# An antibody against a Leptospira Aha1-like protein, one mutant at a time

Let's begin with the surface the antibody covers. It is built mostly from helices, with strands and loops alongside, and it mixes aromatic rings with serines and charged side chains, many of them acidic. It belongs to our target, the activator of Hsp90 ATPase homologue 1/2-like C-terminal domain-containing protein from Leptospira.

Here is the target sequence, which may be one domain of the protein: MNTANQMNHHLSLSLTKTIRSNQERIWEILTTPKYIKEYLYGSEAISEWKEGSSLVFKGVWEGTPYNEKGNILSFQPPHTFKYSYFSAFFGLPDRPENYSIIENKLTFADGLVTIHLTQTGFTTEERRDHSIESWNQCLDIIKGIAEKLD

And here is our starting design, an antibody Fv: VH: EVQLVESGGGLVQPGGSLRLSCAASGFTFSDDYMNWVRQAPGKGLEWVGEIKMKPNSYTTHYAESVKGRFTISRDDSKNSLYLQMNSLKTEDTAVYYCARVRVGFRMDRRLISPFDPWGQGTTVTVSS VL: DIVMTQTPLSLSVTPGQPASISCKSSQSLLNSYGDTLLNWVLQKPGQSPQRLIYELSKRSSGVPDRFSGSGSGTDFTLKISRVEAEDVGVYYCMQNYGLPTFGQGTKLEIK

Co-folded model of the target and the binder:
């Protein structure tokens, strides 16, 4: 076990994205496997889509398969989707304290949906900063999907 | 099939300018970083610069040898990468290649697969 | 800039025999994720460069398993277990830990 590498639950990110759409449309994009595959780099999402169920992300990066996992912690359509997340790429043992937490909250006002995305738990500030960049890319893709559906 | 095809090379006098293009096909160009690398006659490979993608505000970085003289840009709607070369010097004589850097994401890290593929190259000759 | 130093600069090998090329970096190429950002590129005669190995030891698609990469934070080796005629060309190590830099190249010839 690597004790020099630890999950730091004080490290977090908080992002927002505003989209001219409705909550039900953005909820569909966030939680439907075909759209998840578009905005999460080809990841296949597998879940029963209810609070307490497992949530698995499968795929391949440059010939290497990945099978990342977690549990849905809150599932309240059309406004709250929260889950725990673990990846072998963390370089940590698969133990509860080493899971990251991702939360999407949707709010609606004046024809605009705002996605409030948070993630807590990173091993380094560098990882957190790279995730900010990548989540912003995911949010841009979500906006593009929403615009095509309208 | 993933392909990169450079064009725009030629003969130019010292102090002149030239614009190179790299046409991409077979992949989602807007999802990846792009790079220019050059090779002077009989010499090794030298990195010239990079351009990131839209979520990075198309941030660029350059080798010290070309900084201030070369500008990298891209047009994602045309799947095209560009290299504007100004104030050219004889030591800029080289074959110029474009190369892709694949970018991926896991929820706590960025994944990078560098310099695959490369284009066929375009030749720039700077002489009086 | 991270300096990459290759040895030997030229290598002449009988077909079927092994070959080994060394590369040394001026600083560690190990990142905070535990990846070693050392790559190998081959330029065959008259061709553009092609990537062989990335992240120390990962072969690119289509690269035969007779090519292998290994090493530590600053000392790296590319091995070809049995050299074939199509392996002729110039081999470059390259790092992408910082702004990319290349070694001087090692020319592989068949004797």
């Amino acid at each position: 076990m690597n004790t020099a590498n630890q999950m730091n639950h004080h490290l977090s990110l908080s992002l927002t994205k505003t989209i001219r759409s409705n909550q039900e449309r953005i909820w569909e994009i966030l939680t439907t496997p075909k759209y998840i595959k578009e905005y999460l780099y080809g990841s296949e999402a597998i879940s029963e889509w209810k609070e307490g169920s497992s949530l698995v992300f499968k795929g391949v990066w440059e010939g290497t398969p990945y099978n990342e996992k977690g549990n849905i912690l809150s599932f309240q359509p059309p406004h709250t989707f929260k889950y725990s997340y673990f990846s072998a790429f963390f370089g940590l043992p698969d133990r509860p304290e080493n899971y990251s937490i991702i939360e999407n909250k949707l709010t609606f006002a004046d024809g605009l949906v705002t996605i409030h995305l948070t993630q807590t738990g990173f091993t380094t500030e560098e990882r957190r900063d790279h995730s900010i960049e990548s989540w912003n890319q995911c949010l841009d893709i979500i906006k593009g999907i929403a615009e095509k559906l309208d | 099939e993933v392909q990169l095809v450079e064009s725009g090379g030629g003969l130019v006098q010292p102090g002149g300018s030239l614009r190179l293009s790299c046409a991409a096909s077979g992949f989602t160009f807007s999802d990846d970083y792009m790079n220019w690398v050059r090779q002077a006659p009989g010499k090794g490979l030298e990195w010239v610069g990079e351009i990131k993608m839209k979520p990075n505000s198309y941030t660029t970085h350059y080798a010290e040898s070309v900084k201030g003289r070369f500008t990298i840009s891209r047009d994602d709607s045309k799947n095209s990468l560009y290299l504007q070369m100004n104030s050219l010097k004889t030591e800029d004589t080289a074959v110029y290649y474009c190369a892709r850097v694949r970018v991926g994401f896991r929820m706590d890290r960025r994944l990078i697969s560098p310099f695959d593929p490369w284009g066929q190259g375009t030749t720039v000759t700077v002489s009086s | 800039d991270i300096v990459m130093t290759q040895t030997p600069l030229s290598l002449s090998v009988t077909p079927g025999q092994p070959a080994s090329i060394s590369c040394k970096s001026s600083q560690s190429l190990l990142n905070s994720y535990g990846d070693t950002l050392l790559n190998w590129v081959l330029q065959k005669p008259g061709q553009s460069p092609q990537r062989l190995i990335y992240e120390l030891s990962k072969r690119s698609s289509g690269v035969p398993d007779r090519f292998s990469g290994s090493g530590s934070g600053t000392d790296f080796t590319l091995k070809i277990s049995r050299v074939e005629a199509e392996d002729v060309g110039v081999y470059y190590c390259m790092q992408n830990y910082g702004l990319p830099t290349f070694g001087q190249g090692t020319k592989l010839e068949i004797k």

Every structure and outcome we discuss comes from prediction, and none from an experiment. Residues are numbered sequentially along each chain, without an antibody numbering scheme. I call antibody residues heavy or light, so any residue without that label is the target's. Each mutant is built on the current lead and compared with it.

## 1. Heavy Pro55 to Val, Arg102 to Asn, Asp108 to Gly and Arg110 to Ile

In the starting design, heavy Pro55 in CDR-H2 rests against Gln137. The other three residues form salt bridges from CDR-H3: heavy Arg102 to Glu62, heavy Asp108 to Arg127, and heavy Arg110 to Glu133, with a hydrogen bond to His130 besides.

The calculation favors this mutant, which becomes the current lead.

The antibody shifts. Heavy Val55 meets Glu38 and Ile141, heavy Asn102 keeps a contact with Trp61, the backbone of heavy Gly108 hydrogen-bonds to Ser131, and heavy Ile110 lies against Ser134 and Gln137. Close packing may suit this surface better than those salt bridges, but we cannot credit any single change.

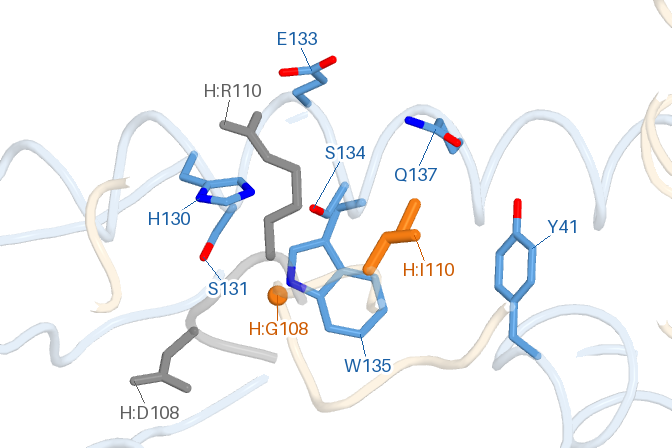
Heavy Asp108 to Gly and Arg110 to Ile, with old side chains gray, new ones orange, and target residues including Ser131, Ser134 and Gln137 blue. The close-ups each come from a single predicted structure, whose polar contacts are dashed; a bond that most other predictions lack is treated as absent in the text.

## 2. Heavy Ser113 to Ala

Heavy Ser113, in CDR-H3, touches Trp61 and hydrogen-bonds to Glu62. The calculation has no real preference, so the serine stays. Alanine still touches both residues, and heavy Asn102 picks up a hydrogen bond to Glu62, perhaps compensating for the missing hydroxyl.

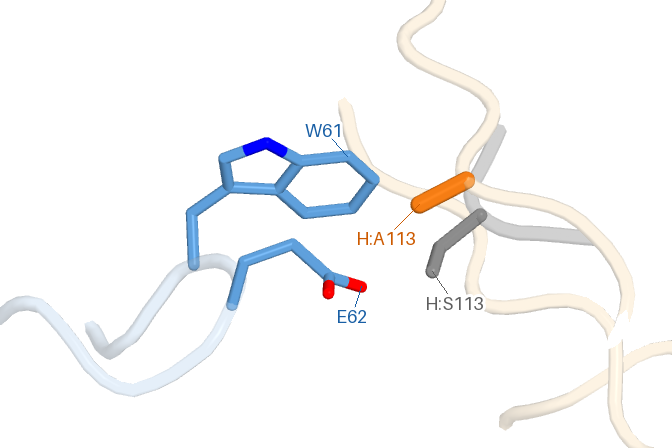
Heavy Ser113 to Ala beside target Trp61 and Glu62.

## 3. Heavy Asn56 to Tyr and Gly104 to Leu

Heavy Asn56 hydrogen-bonds to Tyr41 from CDR-H2, while heavy Gly104 in CDR-H3 just grazes Tyr41 and Trp61. This pair is strongly disfavored by the calculation, and we leave it behind. No reliable pose emerges, so contacts cannot tell us why. Either larger side chain might crowd the interface, or the loop might need glycine's flexibility.

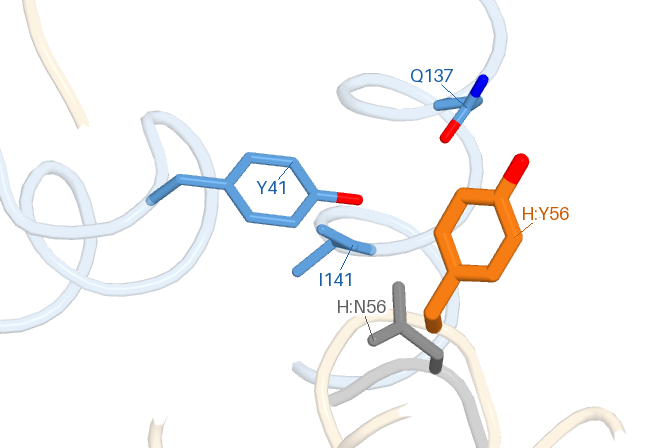
Heavy Asn56 to Tyr, laid onto the earlier design's pose, near target Tyr41, Gln137 and Ile141.

## 4. Heavy Leu111 to Tyr

Heavy Leu111, in CDR-H3, leans on Trp61. The calculation heavily disfavors tyrosine here, and we keep leucine. The new ring still reaches Trp61, while light Ser32 loses its contact with Arg127. That small difference hardly explains so large a setback.

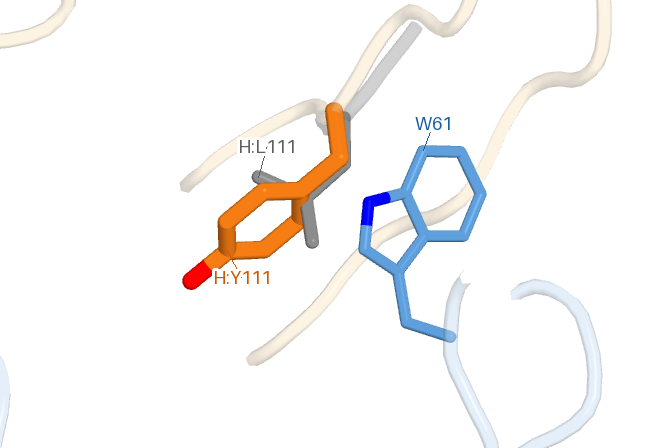
Heavy Leu111 to Tyr beside target Trp61.

## 5. Heavy Gly104 to Tyr and Ile112 to Leu

Both CDR-H3 residues make only glancing contact, heavy Gly104 with Tyr41 and Trp61, and heavy Ile112 with Trp61. The mutant is sharply disfavored, and the current lead stands. The antibody cannot be placed with confidence. Both mutants that replace heavy Gly104 end this way, which suggests that the glycine matters, although neither tests it alone.

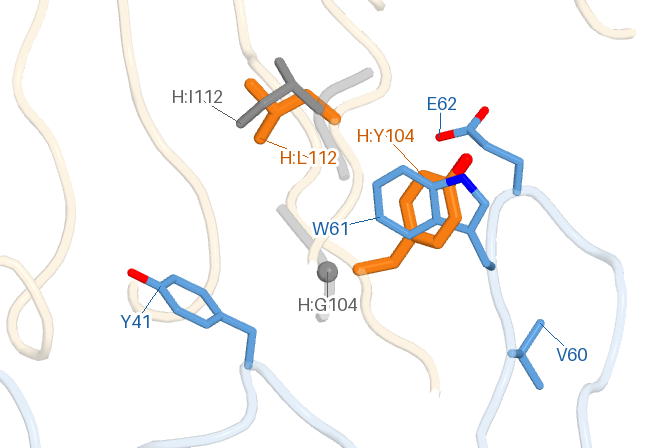
Heavy Gly104 to Tyr and Ile112 to Leu, laid onto the earlier design's pose, near target Tyr41 and Trp61.

## 6. Heavy Leu111 to Trp

We return to the leucine resting on Trp61. Tryptophan is disfavored by a wide margin, so leucine remains. The antibody adopts a different pose, with the indole against His130 and Ser134. Taking tyrosine and tryptophan together, I infer that this position suits a compact aliphatic side chain better than a large ring.

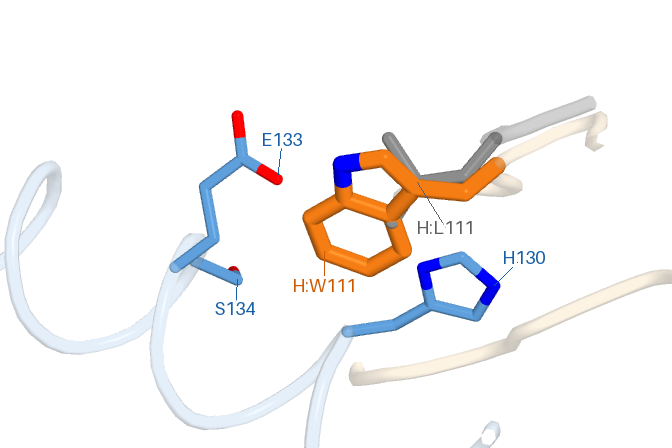
Heavy Leu111 to Trp, with the old binder laid onto the new pose, near target His130, Glu133 and Ser134.

## 7. Heavy Arg109 to Tyr

Heavy Arg109, in CDR-H3, lies against Phe89 and forms no salt bridge. Tyrosine is favored by the calculation and enters the current lead. It keeps the Phe89 contact, while heavy Leu111 now reaches Phe89 too and heavy Met107 touches Ile102. An aromatic ring is plausibly a better neighbor for phenylalanine than an unpaired charge is.

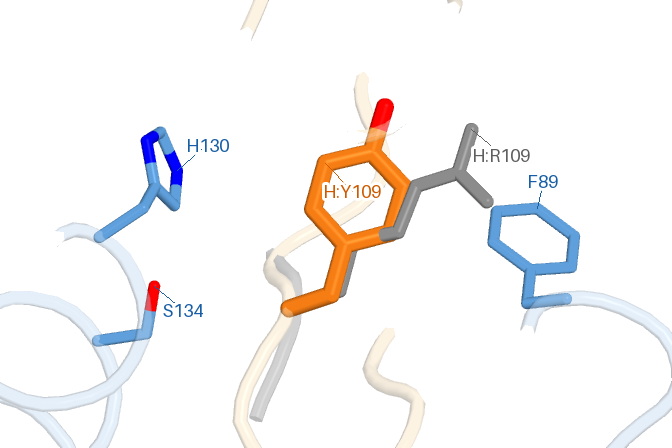
Heavy Arg109 to Tyr with target Phe89, His130 and Ser134.

## 8. Heavy Gly108 to Tyr

Next door, heavy Gly108 hydrogen-bonds through its backbone to Ser131 and Ser134. The calculation strongly disfavors this change, and glycine stays.

Tyrosine finds plenty to touch, meeting Phe90, Phe122 and Arg127 and hydrogen-bonding to Thr123. But the pose shifts, and CDR-H2 loses contacts with Tyr41 and Ile141. Making room for the ring probably costs more than its contacts repay.

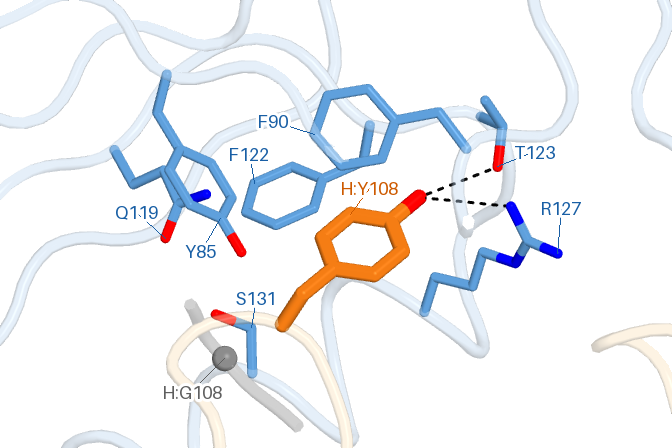
Heavy Gly108 to Tyr among target Phe90, Phe122, Thr123, Arg127 and Ser131.

## 9. Heavy Ile110 to Phe

Heavy Ile110 sits against Tyr41, Ser134 and Gln137. Phenylalanine is neither favored nor disfavored, so we retain isoleucine. The ring touches the same residues, although backbone hydrogen bonds to Tyr85 and Arg127 disappear elsewhere. There seems to be room for either hydrophobic shape.

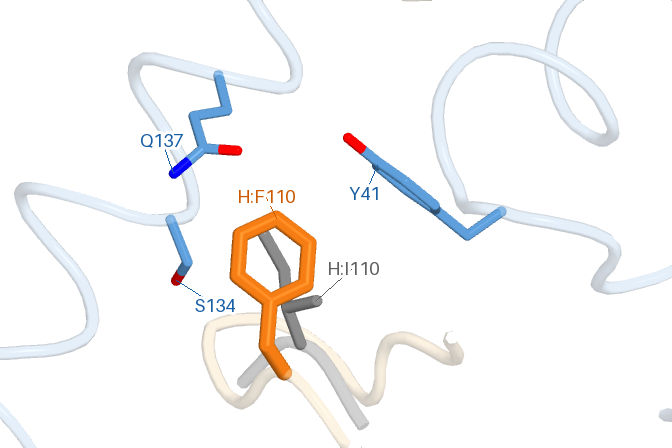
Heavy Ile110 to Phe with target Tyr41, Ser134 and Gln137.

## 10. Heavy Val55 to Leu and Tyr109 to Arg

Heavy Val55 contacts Glu38 and Ile141, and heavy Tyr109 contacts Phe89. Together the changes are disfavored by the calculation, and neither goes forward.

The leucine moves over to Glu133 and Asn136, the arginine stays on Phe89, and several contacts with Tyr41 vanish. Undoing the earlier tyrosine change could explain the loss, so we cannot say what the leucine contributes.

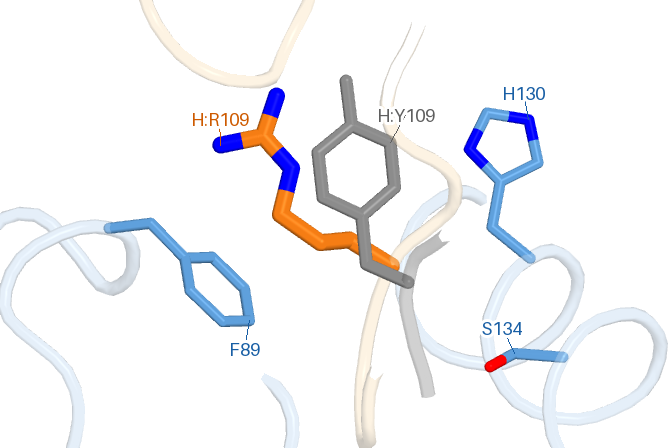
Heavy Tyr109 to Arg with target Phe89, His130 and Ser134.

## 11. Heavy Arg106 to Asn

Heavy Arg106, in CDR-H3, runs alongside Tyr66 and Phe89 and forms a salt bridge with Glu68. The calculation disfavors asparagine, leaving arginine in place. The shorter side chain still touches Phe89 and hydrogen-bonds to Tyr85 and Ser87. Apparently those bonds cannot replace the charge pair and the contact with Tyr66.

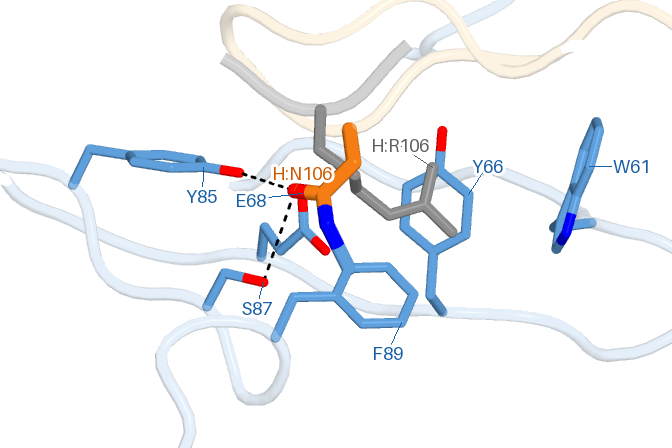
Heavy Arg106 to Asn among target Tyr66, Glu68, Tyr85, Ser87 and Phe89.

## 12. Heavy Met107 to Gly

Heavy Met107 reaches from CDR-H3 into a hydrophobic cluster of Leu40, Phe57, Tyr85, Ile102 and Trp135, and its backbone hydrogen-bonds to Tyr85. Glycine is favored by the calculation, and we carry it forward.

The side-chain packing is gone, but the backbone now bonds to Glu68 as well as Tyr85. Heavy Tyr109 gains His130, while heavy Phe105 and heavy Gly108 lose contacts with Ser134. My reading is that glycine lets the loop settle into a better shape, which outweighs the lost packing.

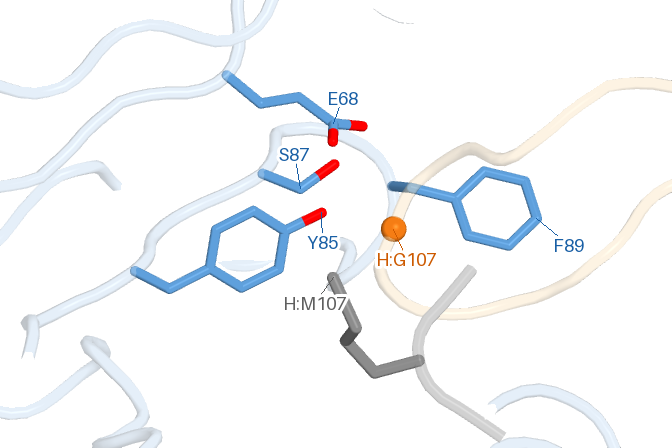
Heavy Met107 to Gly, with the old binder laid onto the new pose, near target Glu68 and Tyr85.

## 13. Heavy Val103 to Thr

Heavy Val103, in CDR-H3, rests on Tyr41. The calculation rates threonine about level with it, and valine stays. Threonine has nearly the same branched shape and keeps the contact, so shape may count for more than polarity here.

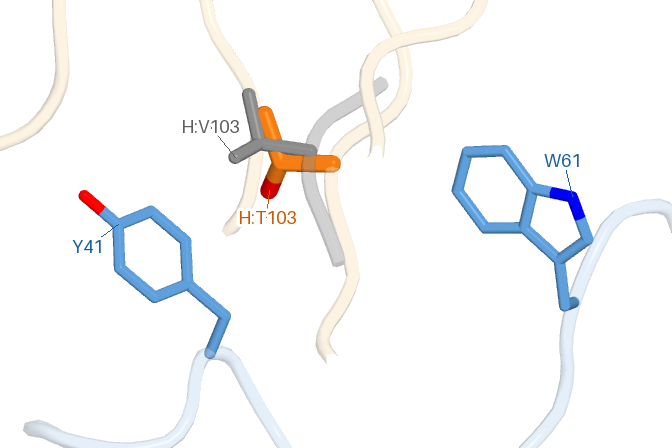
Heavy Val103 to Thr beside target Tyr41 and Trp61.

## 14. Heavy Met53 to Asn and Ser113 to Ala

Heavy Met53, in CDR-H2, lies on Tyr41, while heavy Ser113 touches Trp61 and hydrogen-bonds to Glu62. The calculation favors the pair, and both join the current lead.

The asparagine only brushes Tyr41, and the alanine sits against Trp61 and Glu62. Heavy Asn56 loses its hydrogen bond to Tyr41, but heavy Asp31 now meets that ring, and heavy Val55 gains Gln137 and Asp140. Alanine alone made little difference earlier, which hints at a role for the asparagine, though that comparison used a different lead.

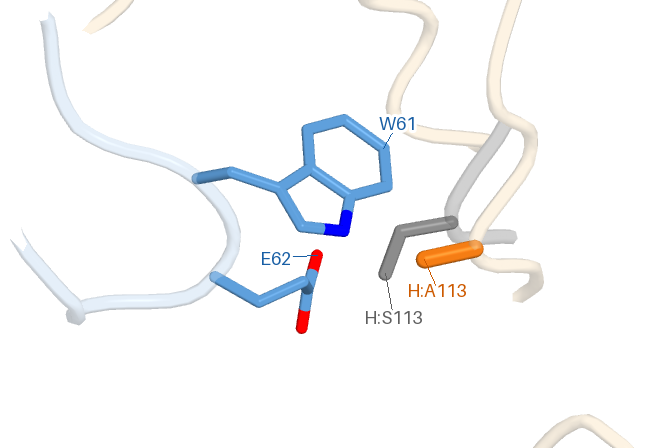
Heavy Ser113 to Ala next to target Trp61 and Glu62.

## 15. Heavy Asp31 to Phe and Ala113 to Lys

Heavy Asp31 touches Tyr41 from CDR-H1, and heavy Ala113 touches Trp61 and Glu62. The result is roughly a tie, so neither change is kept. Phenylalanine covers Tyr41 and Gly42. Lysine keeps alanine's neighbors without forming a salt bridge, and light Tyr54 loses its contacts with both. Gains and losses may simply cancel.

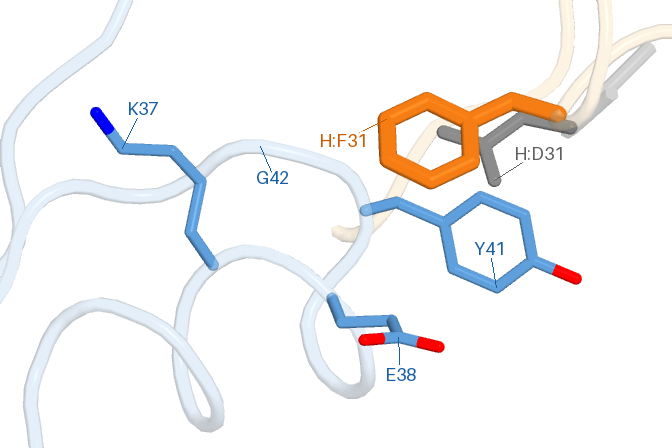
Heavy Asp31 to Phe near target Lys37, Glu38, Tyr41 and Gly42.

## 16. Light Ser32 to Ala

Light Ser32, in CDR-L1, scarcely reaches Glu126. The calculation is indifferent to this change, and serine remains. Alanine is just as peripheral, which suggests that the hydroxyl does little at the interface.

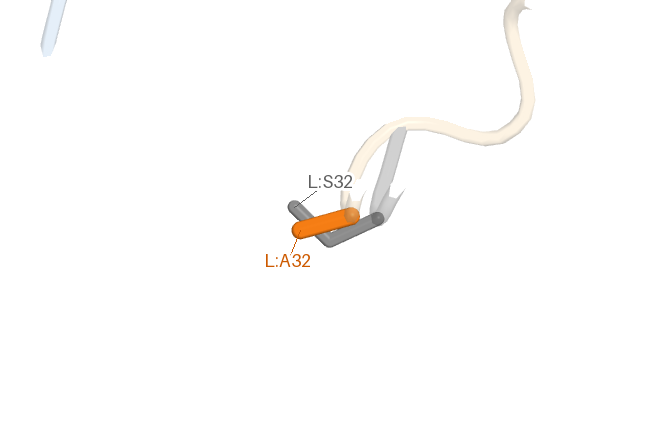
Light Ser32 to Ala, with no target residue close enough to draw.

## 17. Heavy Asp31 to Asn

Heavy Asp31 sits beside Tyr41, and asparagine offers similar size without the charge. Neither is favored over the other, so aspartate stays. The Tyr41 contact persists, implying that it does not depend on a negative charge.

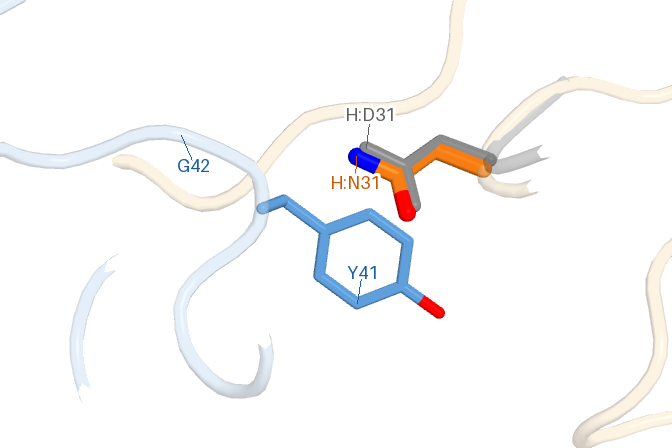
Heavy Asp31 to Asn beside target Tyr41 and Gly42.

## What this target wants from a binder

The best design overall is mutant 14, which the calculation strongly favors over the start. It carries heavy Asn53, heavy Val55, heavy Asn102, heavy Gly107, heavy Gly108, heavy Tyr109, heavy Ile110 and heavy Ala113, and its interface is predicted with confidence.

Here is its sequence: VH: EVQLVESGGGLVQPGGSLRLSCAASGFTFSDDYMNWVRQAPGKGLEWVGEIKNKVNSYTTHYAESVKGRFTISRDDSKNSLYLQMNSLKTEDTAVYYCARVNVGFRGGYILIAPFDPWGQGTTVTVSS VL: DIVMTQTPLSLSVTPGQPASISCKSSQSLLNSYGDTLLNWVLQKPGQSPQRLIYELSKRSSGVPDRFSGSGSGTDFTLKISRVEAEDVGVYYCMQNYGLPTFGQGTKLEIK

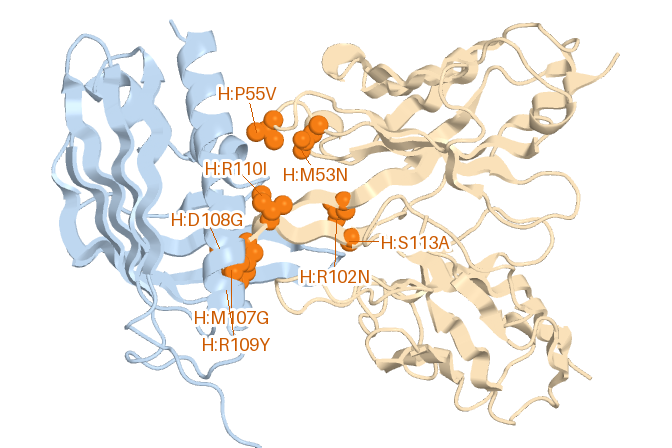
The whole final complex, with the target pale blue, the binder pale orange, and side chains that differ from the start as orange spheres.

The predictions favor an interface carried by CDR-H3. At its center, glycines at heavy positions 107 and 108 offer backbone hydrogen bonds to Glu68, Tyr85 and Ser131. Around them, the preference is for arginine at heavy 106 to pair with Glu68, tyrosine at heavy 109 against Phe89 and His130, and leucine at heavy 111 against Trp61 and Phe89. Heavy 110 accepts either isoleucine or phenylalanine.

Heavy Phe105 fits against Leu40, Tyr41 and Trp135, and the light chain adds salt bridges to Arg127 and Glu62, although no mutant tests these directly. There is some latitude at heavy 31, 103 and 113 and at light 32.

The predictions argue against large rings at heavy 108 and 111, against giving up the salt bridge at heavy 106 and, less certainly, against bulk at heavy 104. They favor a loop that brings its backbone close to the target, with hydrophobic side chains and a paired charge around it, even where a larger residue would touch more of the surface.